# Recognition of a Bacillus YqzH-like protein by an antibody Fv

A tyrosine on a helix of the YqzH-like protein from Bacillus lay where the heavy and light chains of an antibody Fv met. Around it were acidic side chains, leucines and further tyrosines, a mixed surface of charge and nonpolar carbon. All structures and binding outcomes here were computed, and none was measured at the bench.

Target sequence: MEKPLIAKMIRNSLYQYQHTIDSIPLTKADYDYLSERILHLYHNGKGELHEIVEDVVYEYLTQNEE

Starting Fv: VH: QVQLVQSGAEVKKPGSSVKVSCKASGGTSSLRAISWVRQAPGQGLEWMGWINIRVRLVNYAQKFQGRVIITADESSNTAYMELNSLKSEDTAVYYCAKIVYSRDSEDSIDYYTYLSIWGQGTMVTVSS VL: DIVLTQTPLSLPVSLGDQASISCRSSQSLLYKRERNRFHWYLQKPGQSPKLLIYKVSDRASGVPDRFSGSGSGTDFTLKISRVEAEDLGVYFCSQTDHYIRTTFGAGTKLELK

Folding the sequences together gives this model.
């Protein structure tokens, strides 16, 4: 599973929330965190990759700090 | 014990704009996602939109697109809702509410979001 | 767009009565196998709305066990086993979809006969 593909899926998921978004202000650290969480869930059989990406983006947008 | 404190009541003329603030205080959580909901006198709740403060991603209810601007200042833990071209029908109490989630386990992606903590409301009166 | 229809819109009761409020969604709120993104709020007179029940049936902190929620898919019910004076107010059902867009029912006013 290549990280550039996952990053594209993350961006596509974020565009579903707002169609007019011009750029997504996620840092490299944000993408690395999200990719690691997506891969962890995928390797543990928690669903199809597309579903996991949608759910991890949902989590990211709604989660309070930890 | 997070609390949402909103700016005070406002009286506005038709055609003007209003900007309501919503500041999170208490607790250690930073404000991440905020919804705005209004309630006209004697009426139900009407969702206006939400913002994620970190990525500055906003989503507006279709009824308010073009008239509402939702913004935030992450450093001050404050969200704002600006409503332009005010009409008498915009007379309402405006609420901010913290979007929170719950999950069933650490390895679960089963999240549910809801509006757990609401501000005290800001009365906006639009009169000619 | 998802529409939530509450019945009744007004529910007059005597203290001690059982009360039941229905909410019907125009689309299934079932997400994946078992998850319904459906919640109840109570607005007491002169107050902001407060979360009452989340995830269909989970009571928010401080909500007494005389409140129970049930349902799945399109049909949801809130029950109050014995109405007390502090329960009077307007009850709103609500859903928040996968893109965090929120819908409310029109409200049910629980009031004394």
């Amino acid at each position: 599973m290549e990280k550039p593909l996952i990053a594209k899926m993350i961006r596509n998921s974020l565009y579903q929330y707002q169609h007019t978004i011009d750029s997504i202000p996620l840092t490299k650290a944000d993408y690395d965190y999200l990719s690691e969480r997506i891969l962890h869930l995928y390797h543990n059989g928690k669903g199809e990759l597309h579903e996991i990406v949608e759910d991890v983006v949902y989590e990211y947008l709604t989660q309070n700090e930890e | 014990q997070v609390q949402l404190v909103q700016s005070g009541a406002e009286v506005k003329k038709p055609g003007s704009s209003v900007k309501v603030s919503c500041k999170a205080s208490g607790g250690t959580s930073s404000l991440r996602a905020i919804s705005w909901v209004r309630q006209a006198p004697g009426q139900g709740l009407e969702w206006m939109g939400w913002i994620n403060i970190r990525v500055r991603l906003v989503n507006y209810a279709q009824k308010f697109q073009g008239r509402v601007i939702i913004t935030a200042d992450e450093s001050s833990n404050t969200a704002y809702m600006e409503l332009n071209s005010l009409k008498s029908e915009d007379t309402a109490v405006y609420y901010c509410a913290k979007i929170v989630y719950s999950r069933d386990s650490e390895d679960s992606i089963d999240y549910y979001t809801y509006l757990s903590i609401w501000g005290q409301g800001t009365m906006v009166t639009v009169s000619s | 767009d998802i529409v939530l229809t509450q019945t009744p819109l007004s529910l007059p009761v005597s203290l001690g009565d059982q009360a039941s409020i229905s909410c019907r969604s125009s689309q299934s709120l079932l997400y994946k196998r078992e998850r319904n993104r459906f919640h109840w709020y109570l607005q007491k007179p002169g107050q902001s709305p407060k979360l009452l029940i989340y995830k269909v049936s989970d009571r928010a902190s401080g909500v007494p066990d005389r409140f129970s929620g049930s349902g799945s898919g399109t049909d949801f019910t809130l029950k109050i086993s014995r109405v007390e004076a502090e329960d009077l107010g307007v009850y709103f059902c609500s859903q928040t979809d996968h893109y965090i867009r929120t819908t409310f029912g029109a409200g049910t006013k629980l009031e004394l006969k």

Numbering runs sequentially along each chain, and residues without a heavy-chain or light-chain label belong to the target. The central tyrosine was Y58. Each step mutated the baseline, the best design up to that point, and was compared with it.

## 1. Light-chain R37W + D97V + Y99W

Light-chain R37 in CDR-L1 rested against target Y58. In CDR-L3, light-chain D97 only grazed that ring, while light-chain Y99 lay against target Q16 and Y17. As long as these mutations were included, the binder was predicted to underperform the baseline. The complex could not be placed reliably, so its contacts offered no explanation. The starting design was retained.

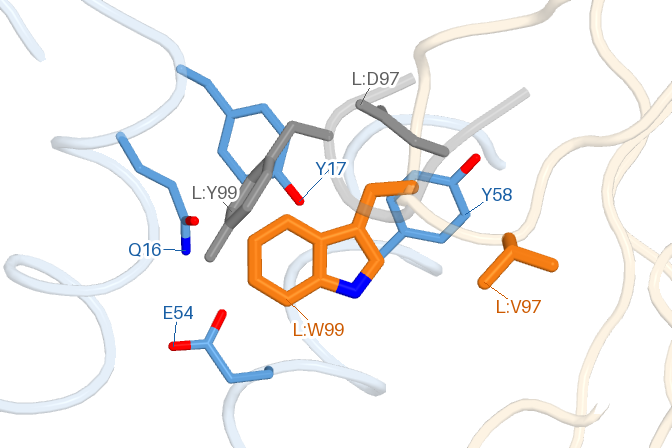
Light-chain Y99W and D97V near target Q16, Y17, E54 and Y58, with old side chains gray, new ones orange and target residues blue. Here and below, any dashes link polar atoms that lie close in one sampled model; the text follows the consensus of the predictions, so the two can differ.

## 2. Heavy-chain Y111S

Heavy-chain Y111 in CDR-H3 lay against target Y58 and E59 and hydrogen-bonded to the latter. Against the target, the Y111S form was predicted to perform better than the baseline, and it was carried forward.

Serine kept only the Y58 contact. Light-chain R33 and R35 gained salt bridges to target D55 and heavy-chain S29 reached E65, while light-chain Y31 lost its hydrogen bond to D55. Removing the rigid ring may have let the surrounding loops settle more favorably.

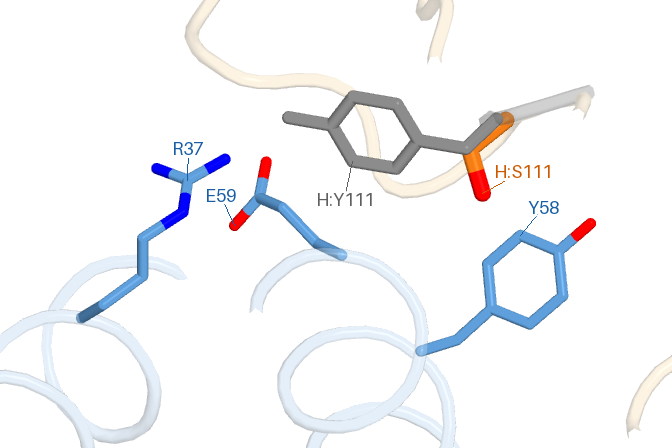
Heavy-chain Y111S with target R37, Y58 and E59.

## 3. Heavy-chain N59V + light-chain R33K

Heavy-chain N59 in CDR-H2 hydrogen-bonded to the backbone of target Y17. Light-chain R33 in CDR-L1 formed salt bridges with E51 and D55 and also bonded to the E51 backbone. When both were mutated, predicted binding went up, and the pair entered the baseline.

Valine lay against Y17, while lysine found no lasting partner. The light-chain R35 salt bridge and heavy-chain S29 contact also disappeared. Nonpolar contact with the tyrosine may have outweighed these losses, since exposed salt bridges often contribute little, but neither mutation was tested alone.

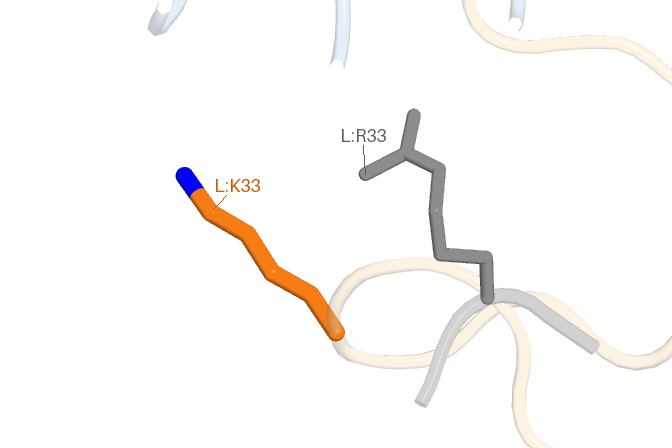
Light-chain R33K, with the old binder laid onto the new pose and no target residue near enough to draw.

## 4. Heavy-chain L57I + I109P

Heavy-chain L57 in CDR-H2 touched a nonpolar patch formed by target L14, Y17 and L61, and heavy-chain I109 in CDR-H3 touched L41 and D55. After L57I + I109P, the modelled binder held the target more loosely than the baseline did, and the pair was dropped.

Isoleucine exchanged Y17 for I21, and proline kept the partners of its predecessor. Heavy-chain R32 lost contact with L61, as did heavy-chain Y101 with Y58. Proline may have constrained CDR-H3 unfavorably, although its effect was not isolated.

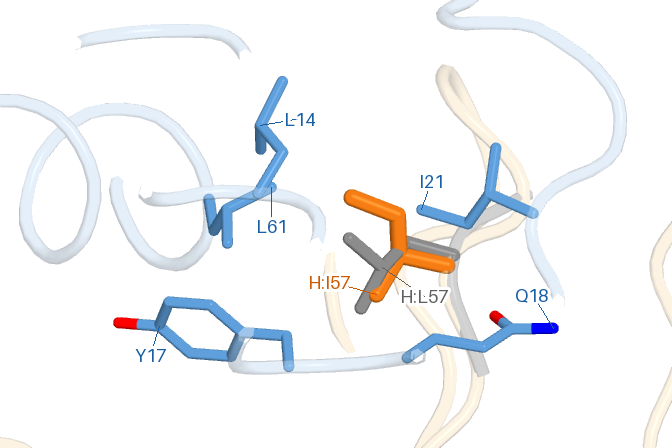
Heavy-chain L57I with target L14, Y17, Q18, I21 and L61.

## 5. Heavy-chain S111Q

Heavy-chain S111 touched only target Y58. With S111Q included, the binder was expected to track the baseline closely, so serine stayed.

Glutamine retained Y58, reached D55 and hydrogen-bonded to its backbone. The new bond may merely have repaid the cost of ordering and desolvating a longer side chain. The position appeared to accept either of these polar residues more readily than tyrosine.

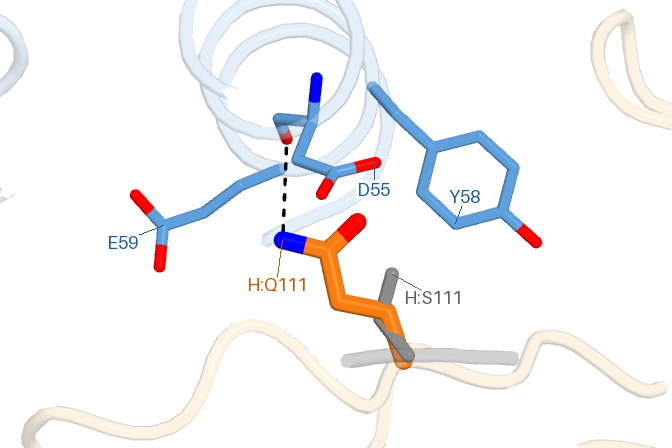
Heavy-chain S111Q with target D55, Y58 and E59.

## 6. Heavy-chain N52G

Heavy-chain N52 in CDR-H2 rested against target L61 and hydrogen-bonded to its backbone. The N52G form performed worse than the baseline in the prediction and was set aside.

Glycine scarcely reached L61, and heavy-chain R32 lost both its L61 contact and its salt bridge to E65. New contacts with Y60, T62 and N64 did not compensate. The asparagine amide probably helped fix the loop against the target helix.

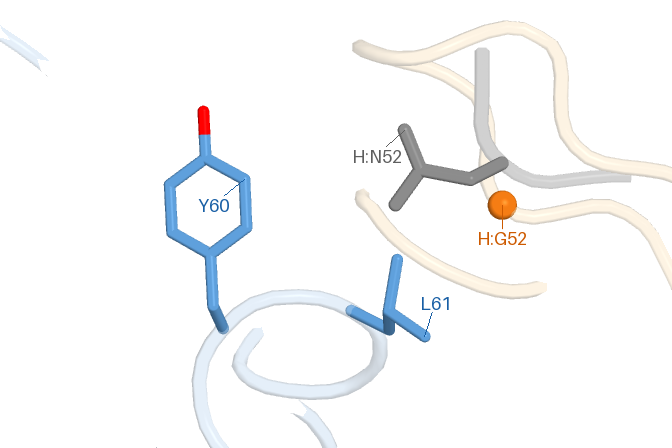
Heavy-chain N52G with target Y60 and L61.

## 7. Heavy-chain S29Y + R32P

In CDR-H1, heavy-chain S29 merely brushed target E66. Heavy-chain R32 bonded to the backbones of Y60 and Q63, lay along L61, T62 and E65, and formed a salt bridge with E65. When S29Y + R32P was made, computed binding fell sharply, and the baseline stood.

Tyrosine only grazed E65, and proline N64. Heavy-chain R54 took over the backbone bonds but gave up its salt bridge to D30, while heavy-chain W50 and N52 left L61. Loss of the arginine was the likelier cause, as proline offers neither charge nor a hydrogen-bond donor.

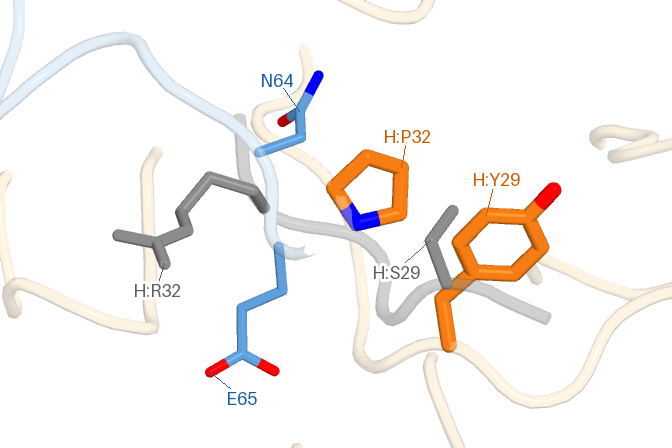
Heavy-chain R32P and S29Y near target N64 and E65, with the old binder laid onto the new pose.

## 8. Heavy-chain V58A + T113I + light-chain Y31V

Heavy-chain V58 in CDR-H2 bonded through its backbone to target Q18. Heavy-chain T113 in CDR-H3 hydrogen-bonded to Y58 and touched T62, and light-chain Y31 in CDR-L1 had regained its bond to D55. After these mutations, the binder was predicted to grip more loosely than the baseline, and none was kept.

Alanine preserved the backbone bond. Isoleucine still touched Y58 and T62 but made no hydrogen bond, and valine lost D55, which light-chain K33 now engaged. Removing the hydroxyl groups plausibly contributed, though heavy-chain R32 also lost contacts.

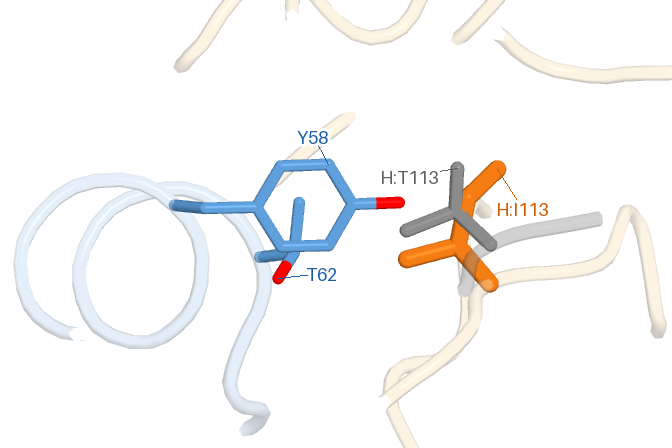
Heavy-chain T113I with target Y58 and T62.

## 9. Heavy-chain S29M + L57V

Heavy-chain S29 lay at the rim near target E66, and heavy-chain L57 covered L14, Y17 and L61. With S29M + L57V present, the binder was expected to underperform the baseline, which was retained.

Methionine found no stable partner, and valine kept Y17 and L61 but missed L14. The bond from heavy-chain V58 to Q18 and some heavy-chain R32 contacts also went. Valine may have been too short to span the patch.

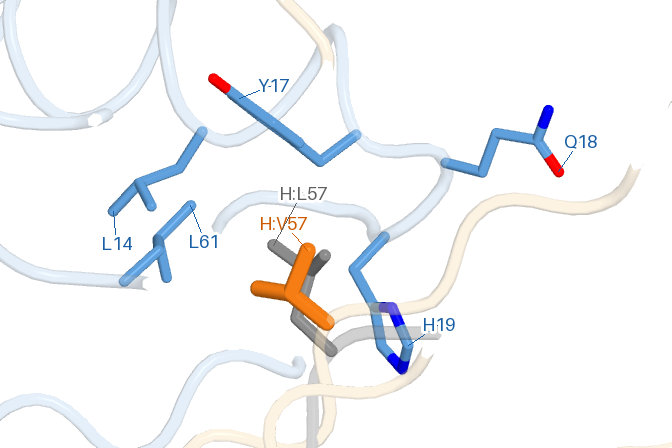
Heavy-chain L57V with target L14, Y17, Q18, H19 and L61.

## 10. Heavy-chain R54L + L57A

Heavy-chain R54 in CDR-H2 formed a salt bridge with target D30 and a hydrogen bond with Y60, while heavy-chain L57 occupied the patch around L14. The R54L + L57A form was predicted to perform far worse than the baseline and was discarded.

Leucine made no persistent contact, and alanine only skimmed Y17, Q18 and L61. CDR-H2 had given up a charge pair and nonpolar coverage together, and either could have accounted for much of the decline.

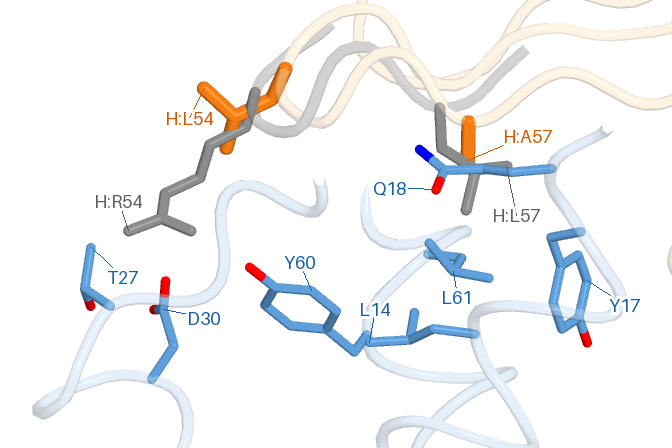
Heavy-chain L57A and R54L with target L14, Y17, Q18, D30, Y60 and L61.

## 11. Heavy-chain R56A + L57T + light-chain Y99F

Heavy-chain R56 in CDR-H2 hardly reached target Q18, heavy-chain L57 touched L14, Y17 and L61, and light-chain Y99 met Q16 and Y17. When all three were mutated, predicted binding dropped steeply, leaving the baseline in place.

Phenylalanine kept the tyrosine's partners, and alanine grazed H19. Threonine hydrogen-bonded to H19 but lost L14, while the bonds from heavy-chain R54 to Y60 and heavy-chain V58 to Q18 vanished. A short polar residue in the nonpolar patch may have shifted the loop.

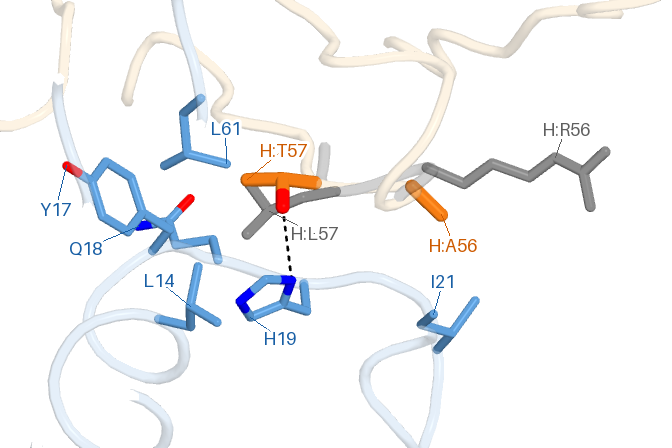
Heavy-chain L57T and R56A with target L14, Y17, Q18, H19, I21 and L61.

## 12. Heavy-chain S30H + N52V + light-chain I100L

Heavy-chain S30 in CDR-H1 brushed target E65, and heavy-chain N52 bonded to the L61 backbone. Light-chain I100 in CDR-L3 touched Y17, Y58 and T62. After these mutations, the modelled binder held on far more loosely than the baseline, and the set was rejected.

Histidine found no steady partner, and leucine lost Y17. Valine touched L61 but lacked an amide to bond with it, and heavy-chain R32 and W50 both left that residue. This echoed N52G, although the other mutations may have added to the loss.

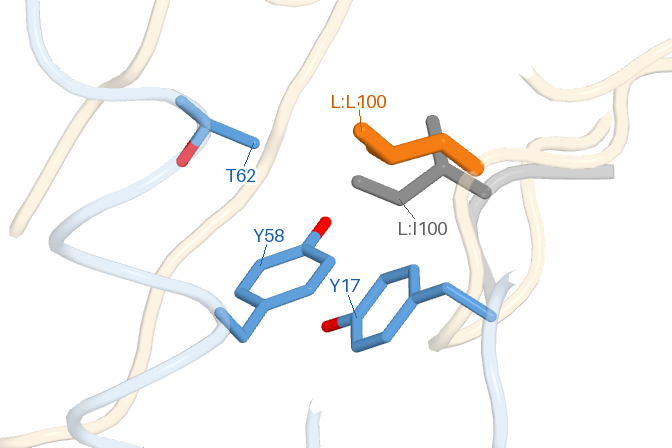
Light-chain I100L with target Y17, Y58 and T62.

## 13. Heavy-chain N52L + Y101T

Heavy-chain N52 held the backbone of target L61. Heavy-chain Y101 in CDR-H3 spread across Y58, E59, T62 and Q63 and hydrogen-bonded to E59. As long as N52L + Y101T was included, the binder was predicted to fall far short of the baseline, so neither was adopted.

Leucine, though close to asparagine in size, touched L61 without the hydrogen bond. Threonine bonded to T62 but lost the ring's other partners. The result suggested that size alone could not replace the amide, nor local bonds a broad aromatic surface, though the two effects were not separated.

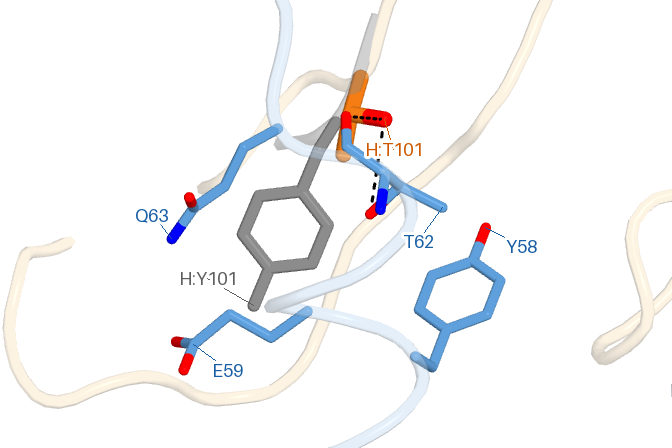
Heavy-chain Y101T with target Y58, E59, T62 and Q63.

## 14. Heavy-chain R54W + light-chain Y99R

Heavy-chain R54 engaged target D30 and Y60, and light-chain Y99 rested on Q16 and Y17. The R54W + Y99R form performed far worse than the baseline in the prediction and was not kept.

Tryptophan lay against E65 instead, and the new arginine scarcely met Q16 and Y17. Heavy-chain W50 lost Y17, and heavy-chain R32 and N52 lost contact with L61. The likely difficulty was that positive charge had been removed beside an aspartate and introduced beside neutral residues.

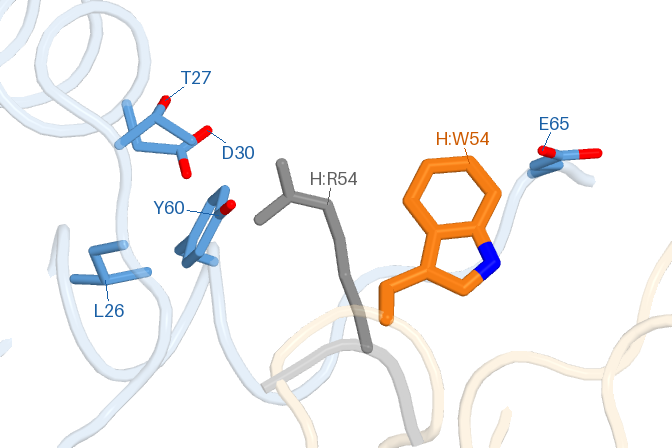
Heavy-chain R54W with target L26, T27, D30, Y60 and E65.

## 15. Light-chain I100V

Light-chain I100 touched target Y17, Y58 and T62. When I100V was made, predicted binding stayed about level, and isoleucine was retained.

Valine kept only Y58, but light-chain H98 gained a hydrogen bond to D55 and heavy-chain R32 reached N64. These adjustments may have offset the missing methyl group.

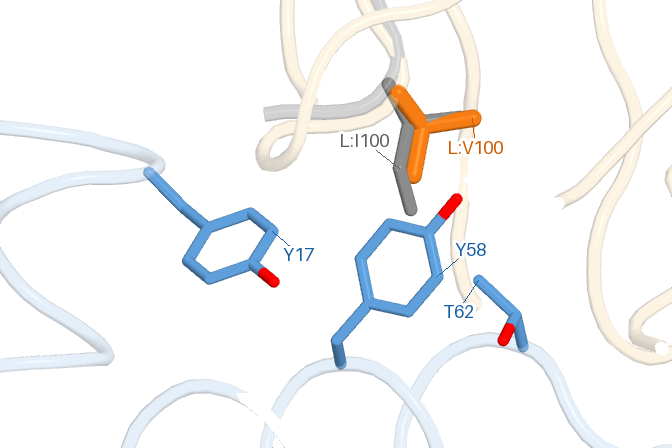
Light-chain I100V with target Y17, Y58 and T62.

## 16. Heavy-chain V55L + L57I + light-chain Y99L

Heavy-chain V55 in CDR-H2 touched P25 in a target loop. Heavy-chain L57 met L14, Y17 and L61, and light-chain Y99 met Q16 and Y17. After these mutations, the binder was predicted to hold the target more tightly than the baseline did, and all three were carried forward.

Heavy-chain L55 reached both P25 and L26, heavy-chain I57 kept only L14, and light-chain L99 preserved the tyrosine's partners. Wider nonpolar contact with the loop was a plausible benefit, but no mutation could be credited alone. L57I, also present in step 4, was evidently compatible with a gain.

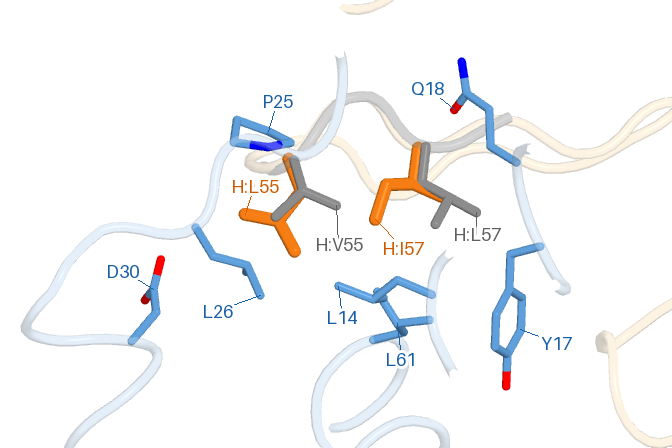
Heavy-chain L57I and V55L with target L14, Y17, Q18, P25, L26, D30 and L61.

## 17. Heavy-chain I57V + Y101V + light-chain L99A

Heavy-chain I57 touched target L14, heavy-chain Y101 covered Y58, E59, T62 and Q63, and light-chain L99 met Q16 and Y17. With all three shortened, the binder was expected to trail the baseline by a wide margin, and the mutations were dropped.

Heavy-chain V57 traded L14 for Y17 and L61. Heavy-chain V101 gained a backbone bond to Q63 but lost Y58, and light-chain A99 lost Q16. Heavy-chain R32 also surrendered its E65 salt bridge. The smaller side chains probably left the interface underfilled.

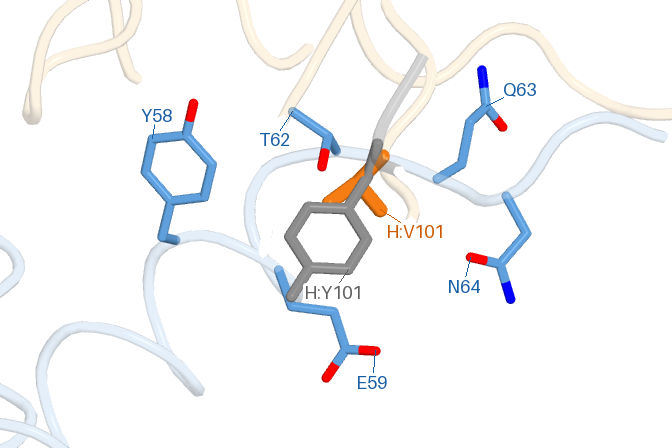
Heavy-chain Y101V with target Y58, E59, T62, Q63 and N64.

## What the target favored

The best design came from step 16 and carried heavy-chain V55L + L57I + N59V + Y111S and light-chain R33K + Y99L. It was predicted to bind far better than the starting Fv, with moderate confidence in the modelled interface.

Final Fv: VH: QVQLVQSGAEVKKPGSSVKVSCKASGGTSSLRAISWVRQAPGQGLEWMGWINIRLRIVVYAQKFQGRVIITADESSNTAYMELNSLKSEDTAVYYCAKIVYSRDSEDSIDSYTYLSIWGQGTMVTVSS VL: DIVLTQTPLSLPVSLGDQASISCRSSQSLLYKKERNRFHWYLQKPGQSPKLLIYKVSDRASGVPDRFSGSGSGTDFTLKISRVEAEDLGVYFCSQTDHLIRTTFGAGTKLELK

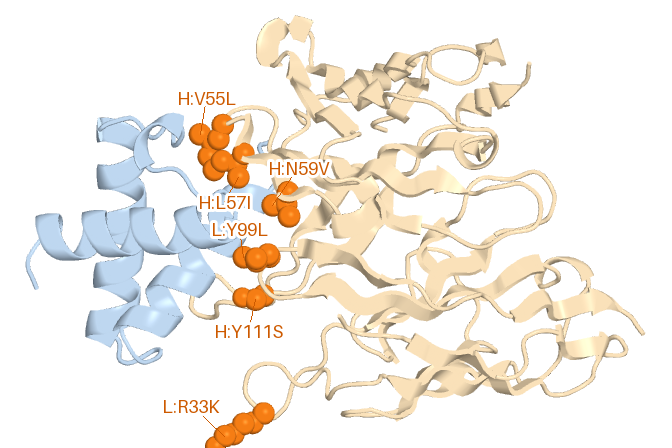
The whole final complex, with the target pale blue, the binder pale orange and side chains that differ from the start as orange spheres.

The predictions favored precise polar contacts around target Y60 to E65 and at D30: heavy-chain N52 for the L61 backbone, heavy-chain R32 for the neighboring backbone and E65, and heavy-chain R54 for D30 and Y60. Around Y58 they favored a broad ring at heavy-chain 101, serine or glutamine at heavy-chain 111, and isoleucine or valine at light-chain 100. Hydroxyl groups at heavy-chain 113 and light-chain 31 appeared worth keeping for Y58 and D55.

The rest of the surface suited aliphatic side chains: leucine at heavy-chain 55 for P25 and L26, isoleucine or leucine at heavy-chain 57 for L14, and valine at heavy-chain 59 and leucine at light-chain 99 for Y17, alongside heavy-chain W50.

The predictions argued against removing the amide at heavy-chain 52, replacing the arginines at heavy-chain 32 and 54, shrinking heavy-chain 57 or 101, and placing tyrosine at heavy-chain 111. Only the cases at 52 and 111 rested on single mutations, and the others were inferred from combinations.